User: The target is a polyketide cyclase/dehydrase/lipid transport protein from Pseudonocardiaceae.

Target sequence: MRLSTDLAAAPEDVWRHVTSFAGINDELRPLLSMTVPPALRGRAALDAAAPAVPVRLGRSVLLLFGVLPVECDDIGLVEFEPPHRFLERSRMLTADVWEHERTVAPLPAGHCRVTDRVRFHARFPPAGLVLGWTVPRLFRHRHARLAARFGRSPAVS

Starting binder: SLREEIREAVRAFKETGDLDGFLAAYARLGARFRDAGDLERYQLFVQLFFAEAVRQFLGDDDD

Modelled complex:
């Protein structure tokens, strides 16, 4: 799965938003939320020197409607290239491999392009069918939320 | 059928916001899988509930 959206905002502002749990949860609402792994509590968005990679960031629970656990994401960060790119490699209850790359690339006029690339291997075949259906829709929603927050860029390069 | 009951539980929550009713429906529909100890079927049940929520809340049938 690969999805790109052009935003009418500075790459640095978008990067700060998308690398915070508050920003991630803004992308997921109203359907889902993610809990903050205990080791990361108390961190402000984008205020840290990047951790040495690779690193395990800890477990996050995905909550449907804020209450119903539907997934657990054992988050790993393999590459972290602020303010432009990260590569997550995680394990989930439904997938033994979850890889997610996000890039925030500059565009003319101080705009940016967010690109998500996701690859996964499901732990059992029916989970693969459900993930194949839900993942593209969730990322489409996340991009729609980003566009609502930052505005869509009319500049397409 | 189970799919129809999941669909109705999600629809009712979307229309009313009754979270307690939603959780009660989830617990009732999922009990057979928890009681059987079949973790894969339970996880699939959870994912079907989640997929139905995606379908109803994110507007997916237009594509």
């Amino acid at each position: 799965m690969r999805l790109s959206t052009d935003l009418a905002a500075a790459p640095e502002d978008v990067w700060r938003h998308v690398t915070s749990f508050a920003g991630i949860n803004d992308e997921l609402r109203p359907l889902l939320s993610m809990t903050v792994p205990p080791a990361l509590r108390g961190r402000a968005a984008l205020d840290a020197a990047a951790p040495a990679v690779p690193v395990r960031l800890g477990r996050s629970v995905l909550l449907l409607f804020g209450v119903l656990p539907v997934e657990c994401d054992d988050i790993g960060l393999v590459e972290f290239e602020p303010p432009h790119r990260f590569l997550e490699r995680s394990r989930m209850l439904t997938a033994d491999v979850w890889e997610h790359e996000r890039t925030v690339a500059p565009l003319p006029a101080g705009h940016c392009r967010v690109t998500d690339r996701v690859r996964f291997h499901a732990r059992f075949p029916p989970a693969g069918l459900v993930l194949g259906w839900t993942v593209p829709r969730l990322f489409r929603h996340r991009h729609a939320r980003l566009a609502a927050r930052f505005g869509r860029s009319p500049a397409v390069s | 059928s189970l799919r129809e009951e999941i669909r109705e539980a999600v629809r009712a929550f979307k229309e009313t916001g009754d979270l307690d009713g939603f959780l009660a429906a989830y617990a009732r529909l999922g009990a057979r899988f928890r009681d059987a100890g079949d973790l894969e079927r339970y996880q699939l049940f959870v994912q079907l509930f989640f997929a139905e929520a995606v379908r109803q809340f994110l507007g997916d049938d237009d594509d």

Reply: All structures and binding effects here are predictions, not measurements.

User: In the first trial, Y26F/V54I changes binder residues touching target L68 (Y26) and W133 and R137 (V54). Is predicted affinity enhanced?

Reply: No, it is greatly diminished, and the variant has no reliable placement on the target. Either the lost hydroxyl or the bulkier isoleucine could be responsible. The starting binder remains the parent sequence.

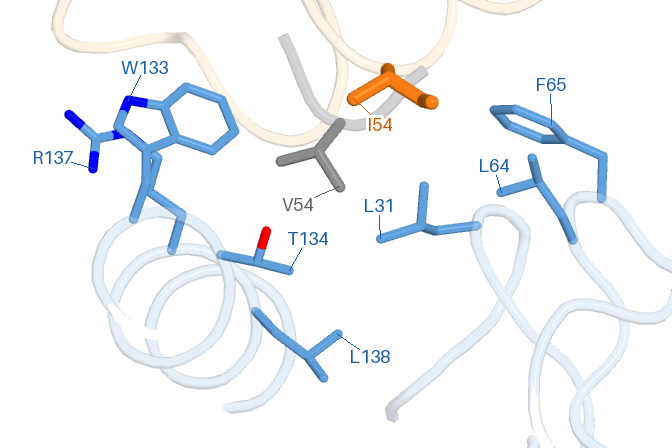
V54I near target W133, T134 and R137, with the old side chain gray, the new one orange and target residues blue. Only one of the repeated predictions is pictured each time, with dashes for its possible hydrogen bonds; a bond that most other predictions lack is treated as absent in the text.

User: Binder A51 and R55 both rest on target W133. Is binding lost with A51L/R55A?

Reply: No, it is predicted to be preserved, and the parent sequence stays. Both replacements still touch W133, which seems to tolerate quite different side chains here.

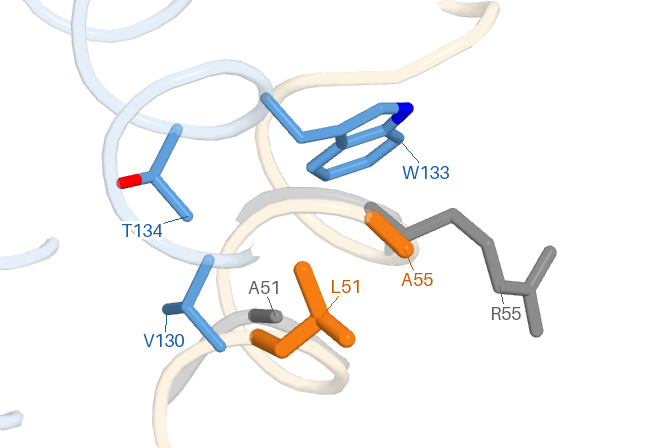
A51L/R55A beside target V130, W133 and T134.

User: Could F22P/A53F weaken the interaction? F22, in helix 2, meets target F65 and L68, while A53, in helix 3, meets target L64 and F65.

Reply: Yes, it likely weakens it. F53 additionally reaches target L31, but P22 makes no lasting contact. Proline removes a hydrophobic ring and may distort the helix, though F53 could also crowd its neighbors.

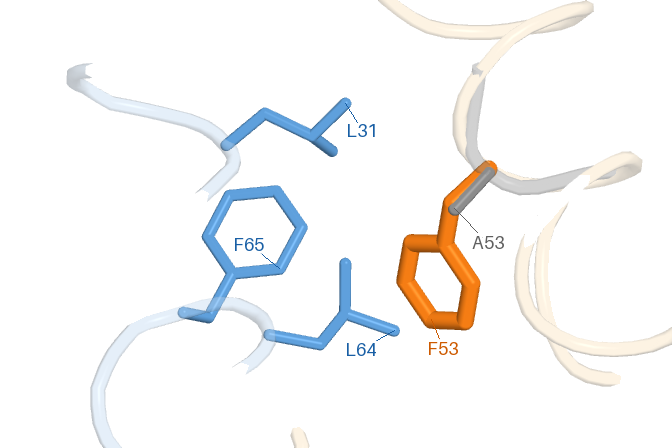
A53F with target L31, L64 and F65.

User: E40 touches target F124. Q47 touches target T94 and V130 and hydrogen-bonds to the V70 backbone. Does E40Y/Q47L show enhanced affinity?

Reply: No, predicted affinity falls sharply, and no dependable complex emerges. This trial alone cannot separate the added ring from the removed hydrogen-bonding group.

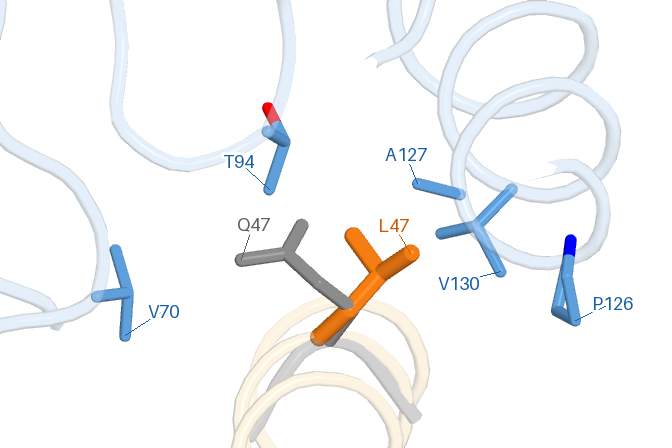
Q47L near target V70, T94 and V130, with the variant laid onto the earlier design's pose.

User: F57 lies against target L31 and F65. Is binding lost with F57L?

Reply: Yes, predicted binding declines. L57 keeps F65 but loses L31, suggesting that it takes the larger ring to span both.

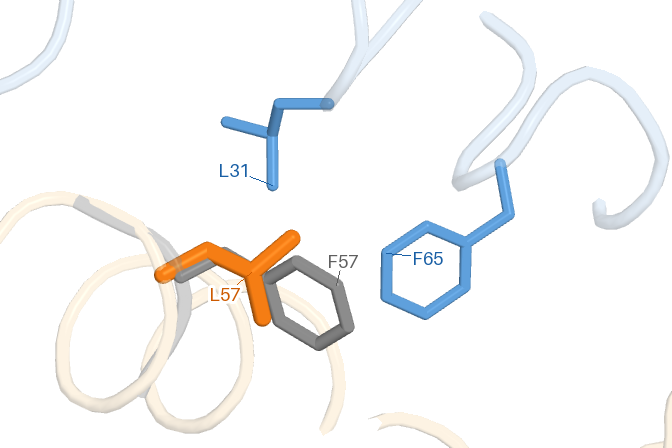
F57L beside target L31 and F65.

User: Could L44I/Q47L weaken the interaction? L44 touches target P126, and Q47 sits by target V70, T94 and V130.

Reply: Unlikely; it should strengthen it, and this becomes the parent sequence. I44 keeps P126. L47 gives up the hydrogen bond, retains T94 and V130, and adds target F124 and A127. This largely nonpolar patch probably suits leucine, and E40Y now looks the likelier problem in trial 4, although Q47L is never tested alone.

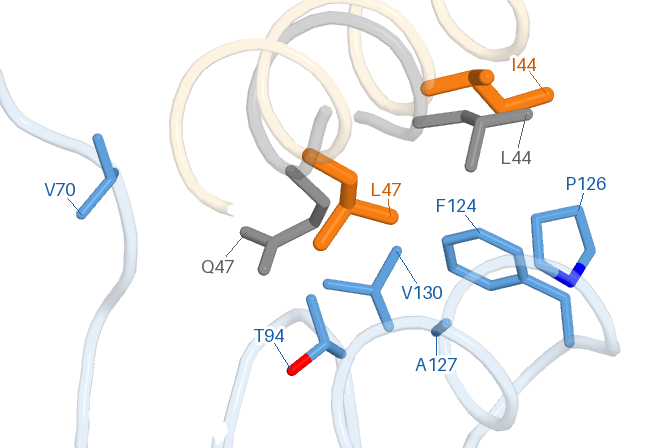
L44I/Q47L among target T94, F124, P126, A127 and V130.

User: I44 rests on target P126. Does I44V show enhanced affinity?

Reply: No, predicted affinity is comparable, so I44 stays. Valine still reaches P126, and isoleucine's extra carbon apparently adds little.

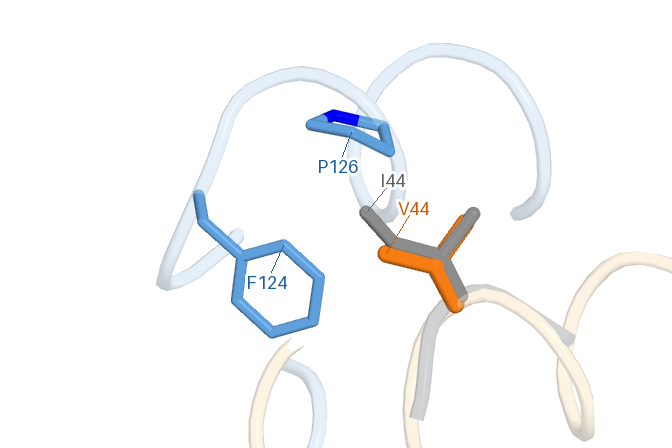
I44V near target F124 and P126.

User: Y26 touches target L68, and L58 touches target L31, L138 and H141. Is binding lost with Y26H/L58R?

Reply: Yes, predicted binding declines steeply, leaving the binder's position uncertain. Arginine may be unwelcome among these leucines and near target R137 and R140, but H26 could contribute too.

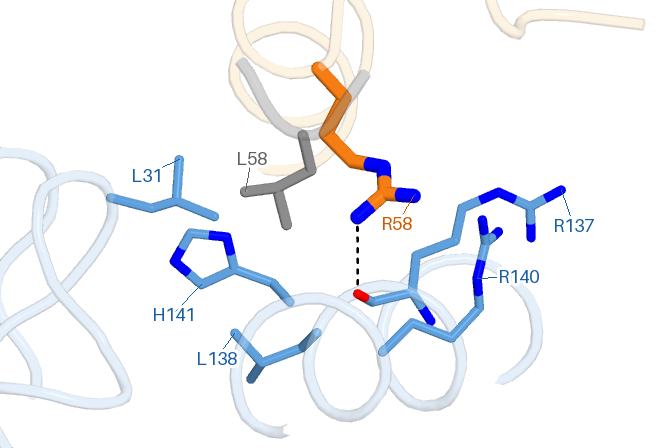
L58R near target L31, R137, L138, R140 and H141.

User: Could L58E/D60P weaken the interaction? It replaces the same leucine and a loop aspartate that only grazes target R137.

Reply: Yes, it likely weakens it greatly. E58 touches R137 and forms a salt bridge with target R140, but leaves L31, L138 and H141. P60 has no consistent contact. The charge pair probably cannot repay the lost hydrophobic packing, and proline may add its own cost.

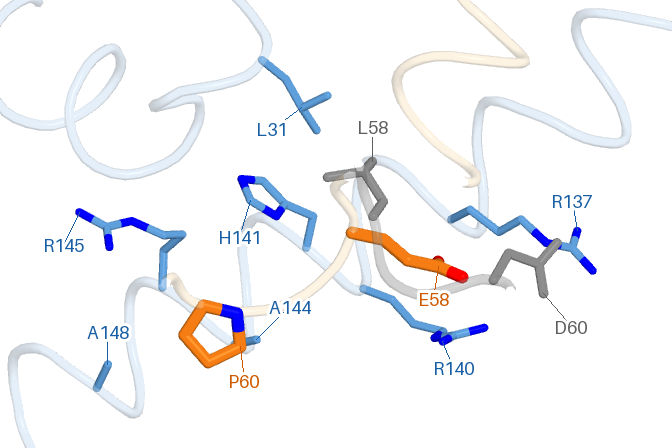
L58E/D60P near target L31, R137, R140 and H141.

User: F13, in helix 1, touches target F65. Does F13Y show enhanced affinity?

Reply: Yes, predicted affinity is enhanced, and Y13 joins the parent sequence. Its ring still meets F65 and the hydroxyl finds no new target partner, so the contacts do not explain the gain.

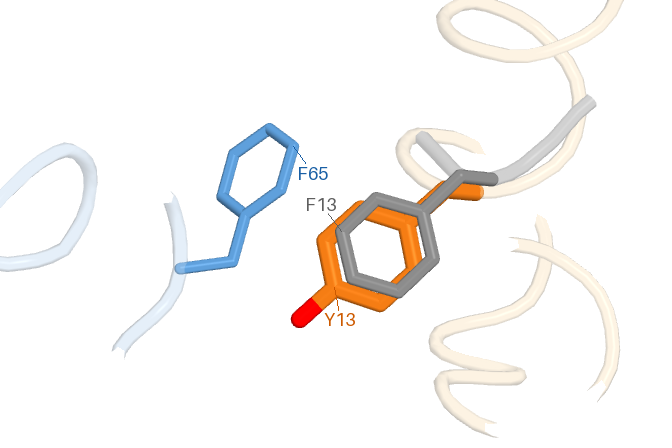
F13Y beside target F65.

User: L23 touches target V67, and L58 meets target L31, L138 and H141. Is binding lost with L23V/L58S?

Reply: Yes, modelled binding declines. V23 only brushes V67, and S58 has no stable target contact. Both shorter side chains plausibly leave hydrophobic surface uncovered.

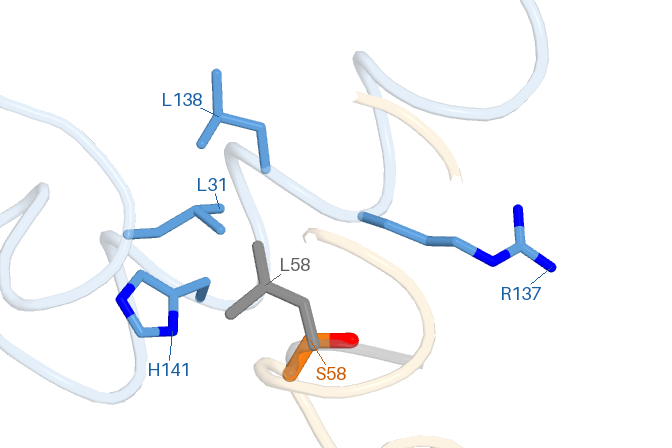
L58S near target L31, L138 and H141.

User: Could Y13F/F50E weaken the interaction? Y13 touches target F65, while F50 sits among target L32, V70, T134 and L138.

Reply: Yes, it likely weakens it severely, with no trustworthy binding arrangement. Earlier designs dock with F13, so the main suspect is F50E, which puts a charge into a mostly hydrophobic pocket.

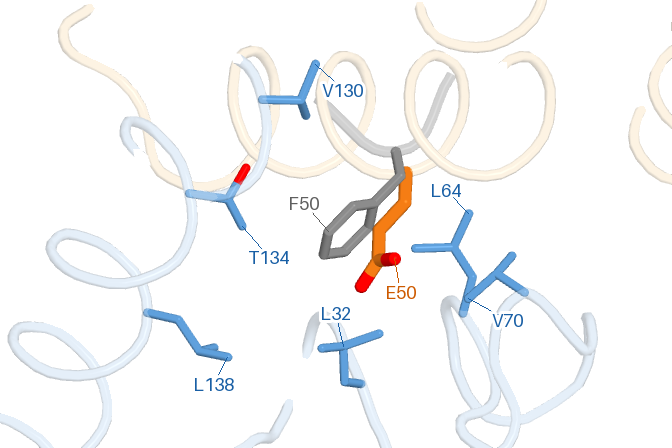
F50E among target L32, V70, T134 and L138.

User: V54 touches target W133, T134 and R137, one helical turn from L58 and its partners. Does V54L/L58N show enhanced affinity?

Reply: No, predicted affinity is diminished. L54 leaves W133 and gains target L31 and L138, which N58 gives up while hydrogen-bonding to target H141. The rearranged packing seems a poorer fit, though either change could be the cause.

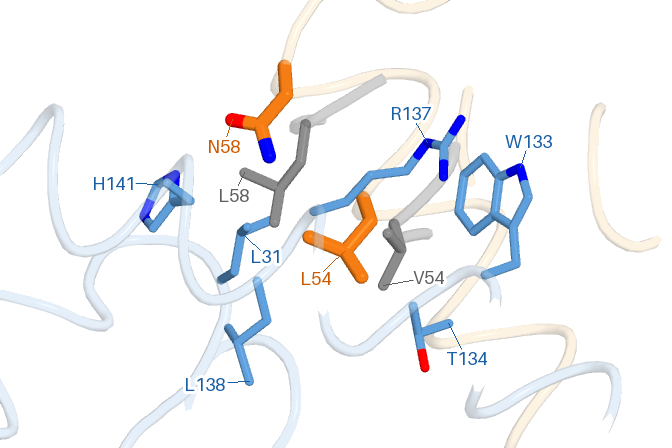
V54L/L58N with target L31, W133, L138 and H141.

User: Is binding lost with Y26H/L58I? Y26 meets target L68, and L58 meets target L31, L138 and H141.

Reply: Yes, predicted binding declines. Both replacements keep those partners, so contacts alone offer no explanation. The drop is smaller than with Y26H/L58R, suggesting that position 58 tolerates a hydrophobic residue better than arginine.

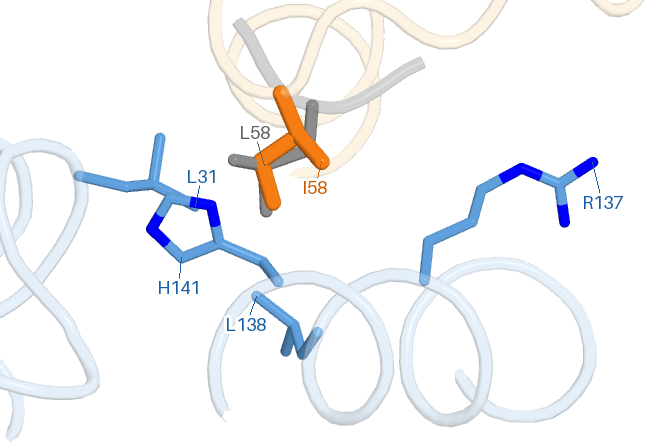
L58I beside target L31, L138 and H141.

User: Could L19F/A53I weaken the interaction? L19 touches target V67, and A53 touches target L64.

Reply: Yes, it likely weakens it substantially, and the model cannot place the binder with confidence. Both changes add bulk near the same stretch of target, so crowding is plausible.

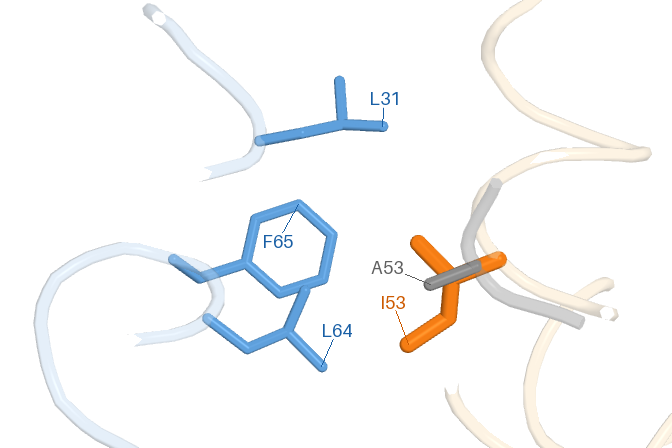
A53I near target L31, L64 and F65.

User: R55 rests on target W133, and L58 on target L31, L138 and H141. Does R55N/L58Y show enhanced affinity?

Reply: No, predicted affinity is greatly diminished. N55 keeps W133, while Y58 keeps leucine's partners and adds hydrogen bonds to H141 and the L31 backbone. Binder V54 loses W133, perhaps because the larger ring shifts the helix, but the contacts explain little of the drop.

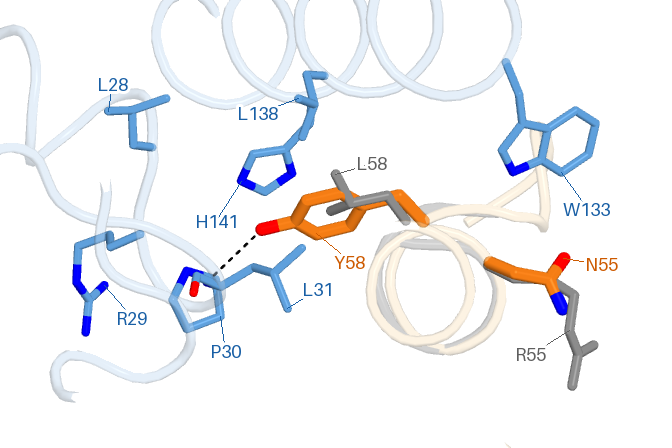
R55N/L58Y with target L31, W133, L138 and H141.

User: L19 touches target V67, and F22 touches target F65 and L68. Is binding lost with L19K/F22I?

Reply: No, a large gain is predicted, and this becomes the parent sequence. K19 keeps V67 and hydrogen-bonds to the target's F65 backbone, while I22 keeps F65 and L68. Binder Y26 gains a hydrogen bond to the target's P69 backbone, L23 moves from V67 to L68, and F49 reaches target L64. Helix 2 may settle more snugly, though neither change can take sole credit.

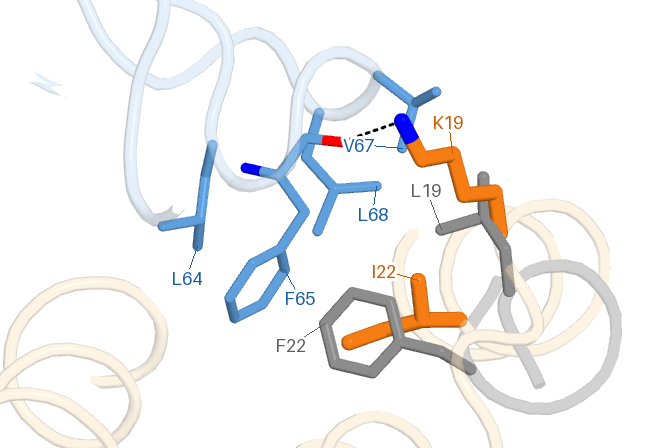
L19K/F22I beside target L64, F65, V67 and L68.

User: Which design is best overall?

Reply: The one carrying F13Y/L19K/F22I/L44I/Q47L, which has a confidently modelled interface and is predicted to bind far better than the starting binder.

Final sequence: SLREEIREAVRAYKETGDKDGILAAYARLGARFRDAGDLERYQIFVLLFFAEAVRQFLGDDDD

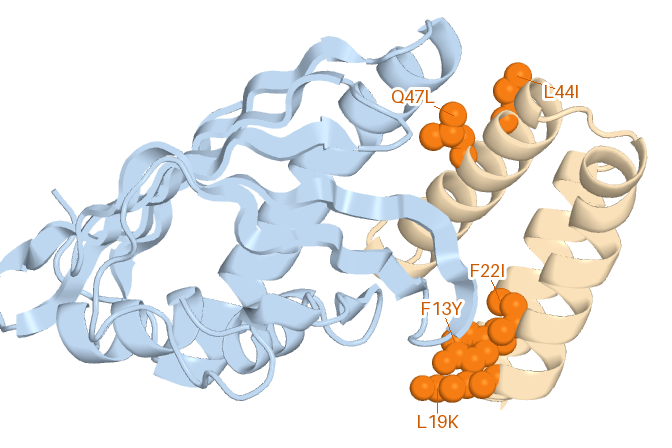
The whole final complex, with the target pale blue, the binder pale orange and side chains that differ from the start as orange spheres.

User: What does this target want from a binder?

Reply: The predictions favor a hydrophobic face on binder helix 3. L47 covers the target patch around F124 and V130, F50 sits against L32, L64 and L138, V54 meets W133, F57 spans L31 and F65, and L58 lies by L138 and H141. Position 44 accepts isoleucine or valine, and positions 51 and 55 look more forgiving.

Along target residues 65 to 69, they favor binder Y13, I22 and L23 for packing, with K19 and Y26 both packing and hydrogen-bonding to the target backbone.

They disfavor shrinking F57. With less certainty, since these changes come in pairs, they also disfavor charge at 50, bulk at 53, tyrosine at 40, proline at 22, and replacing Y26 or L58. At 58, even new hydrogen bonds or a salt bridge come with weaker predicted binding than the designs that keep leucine.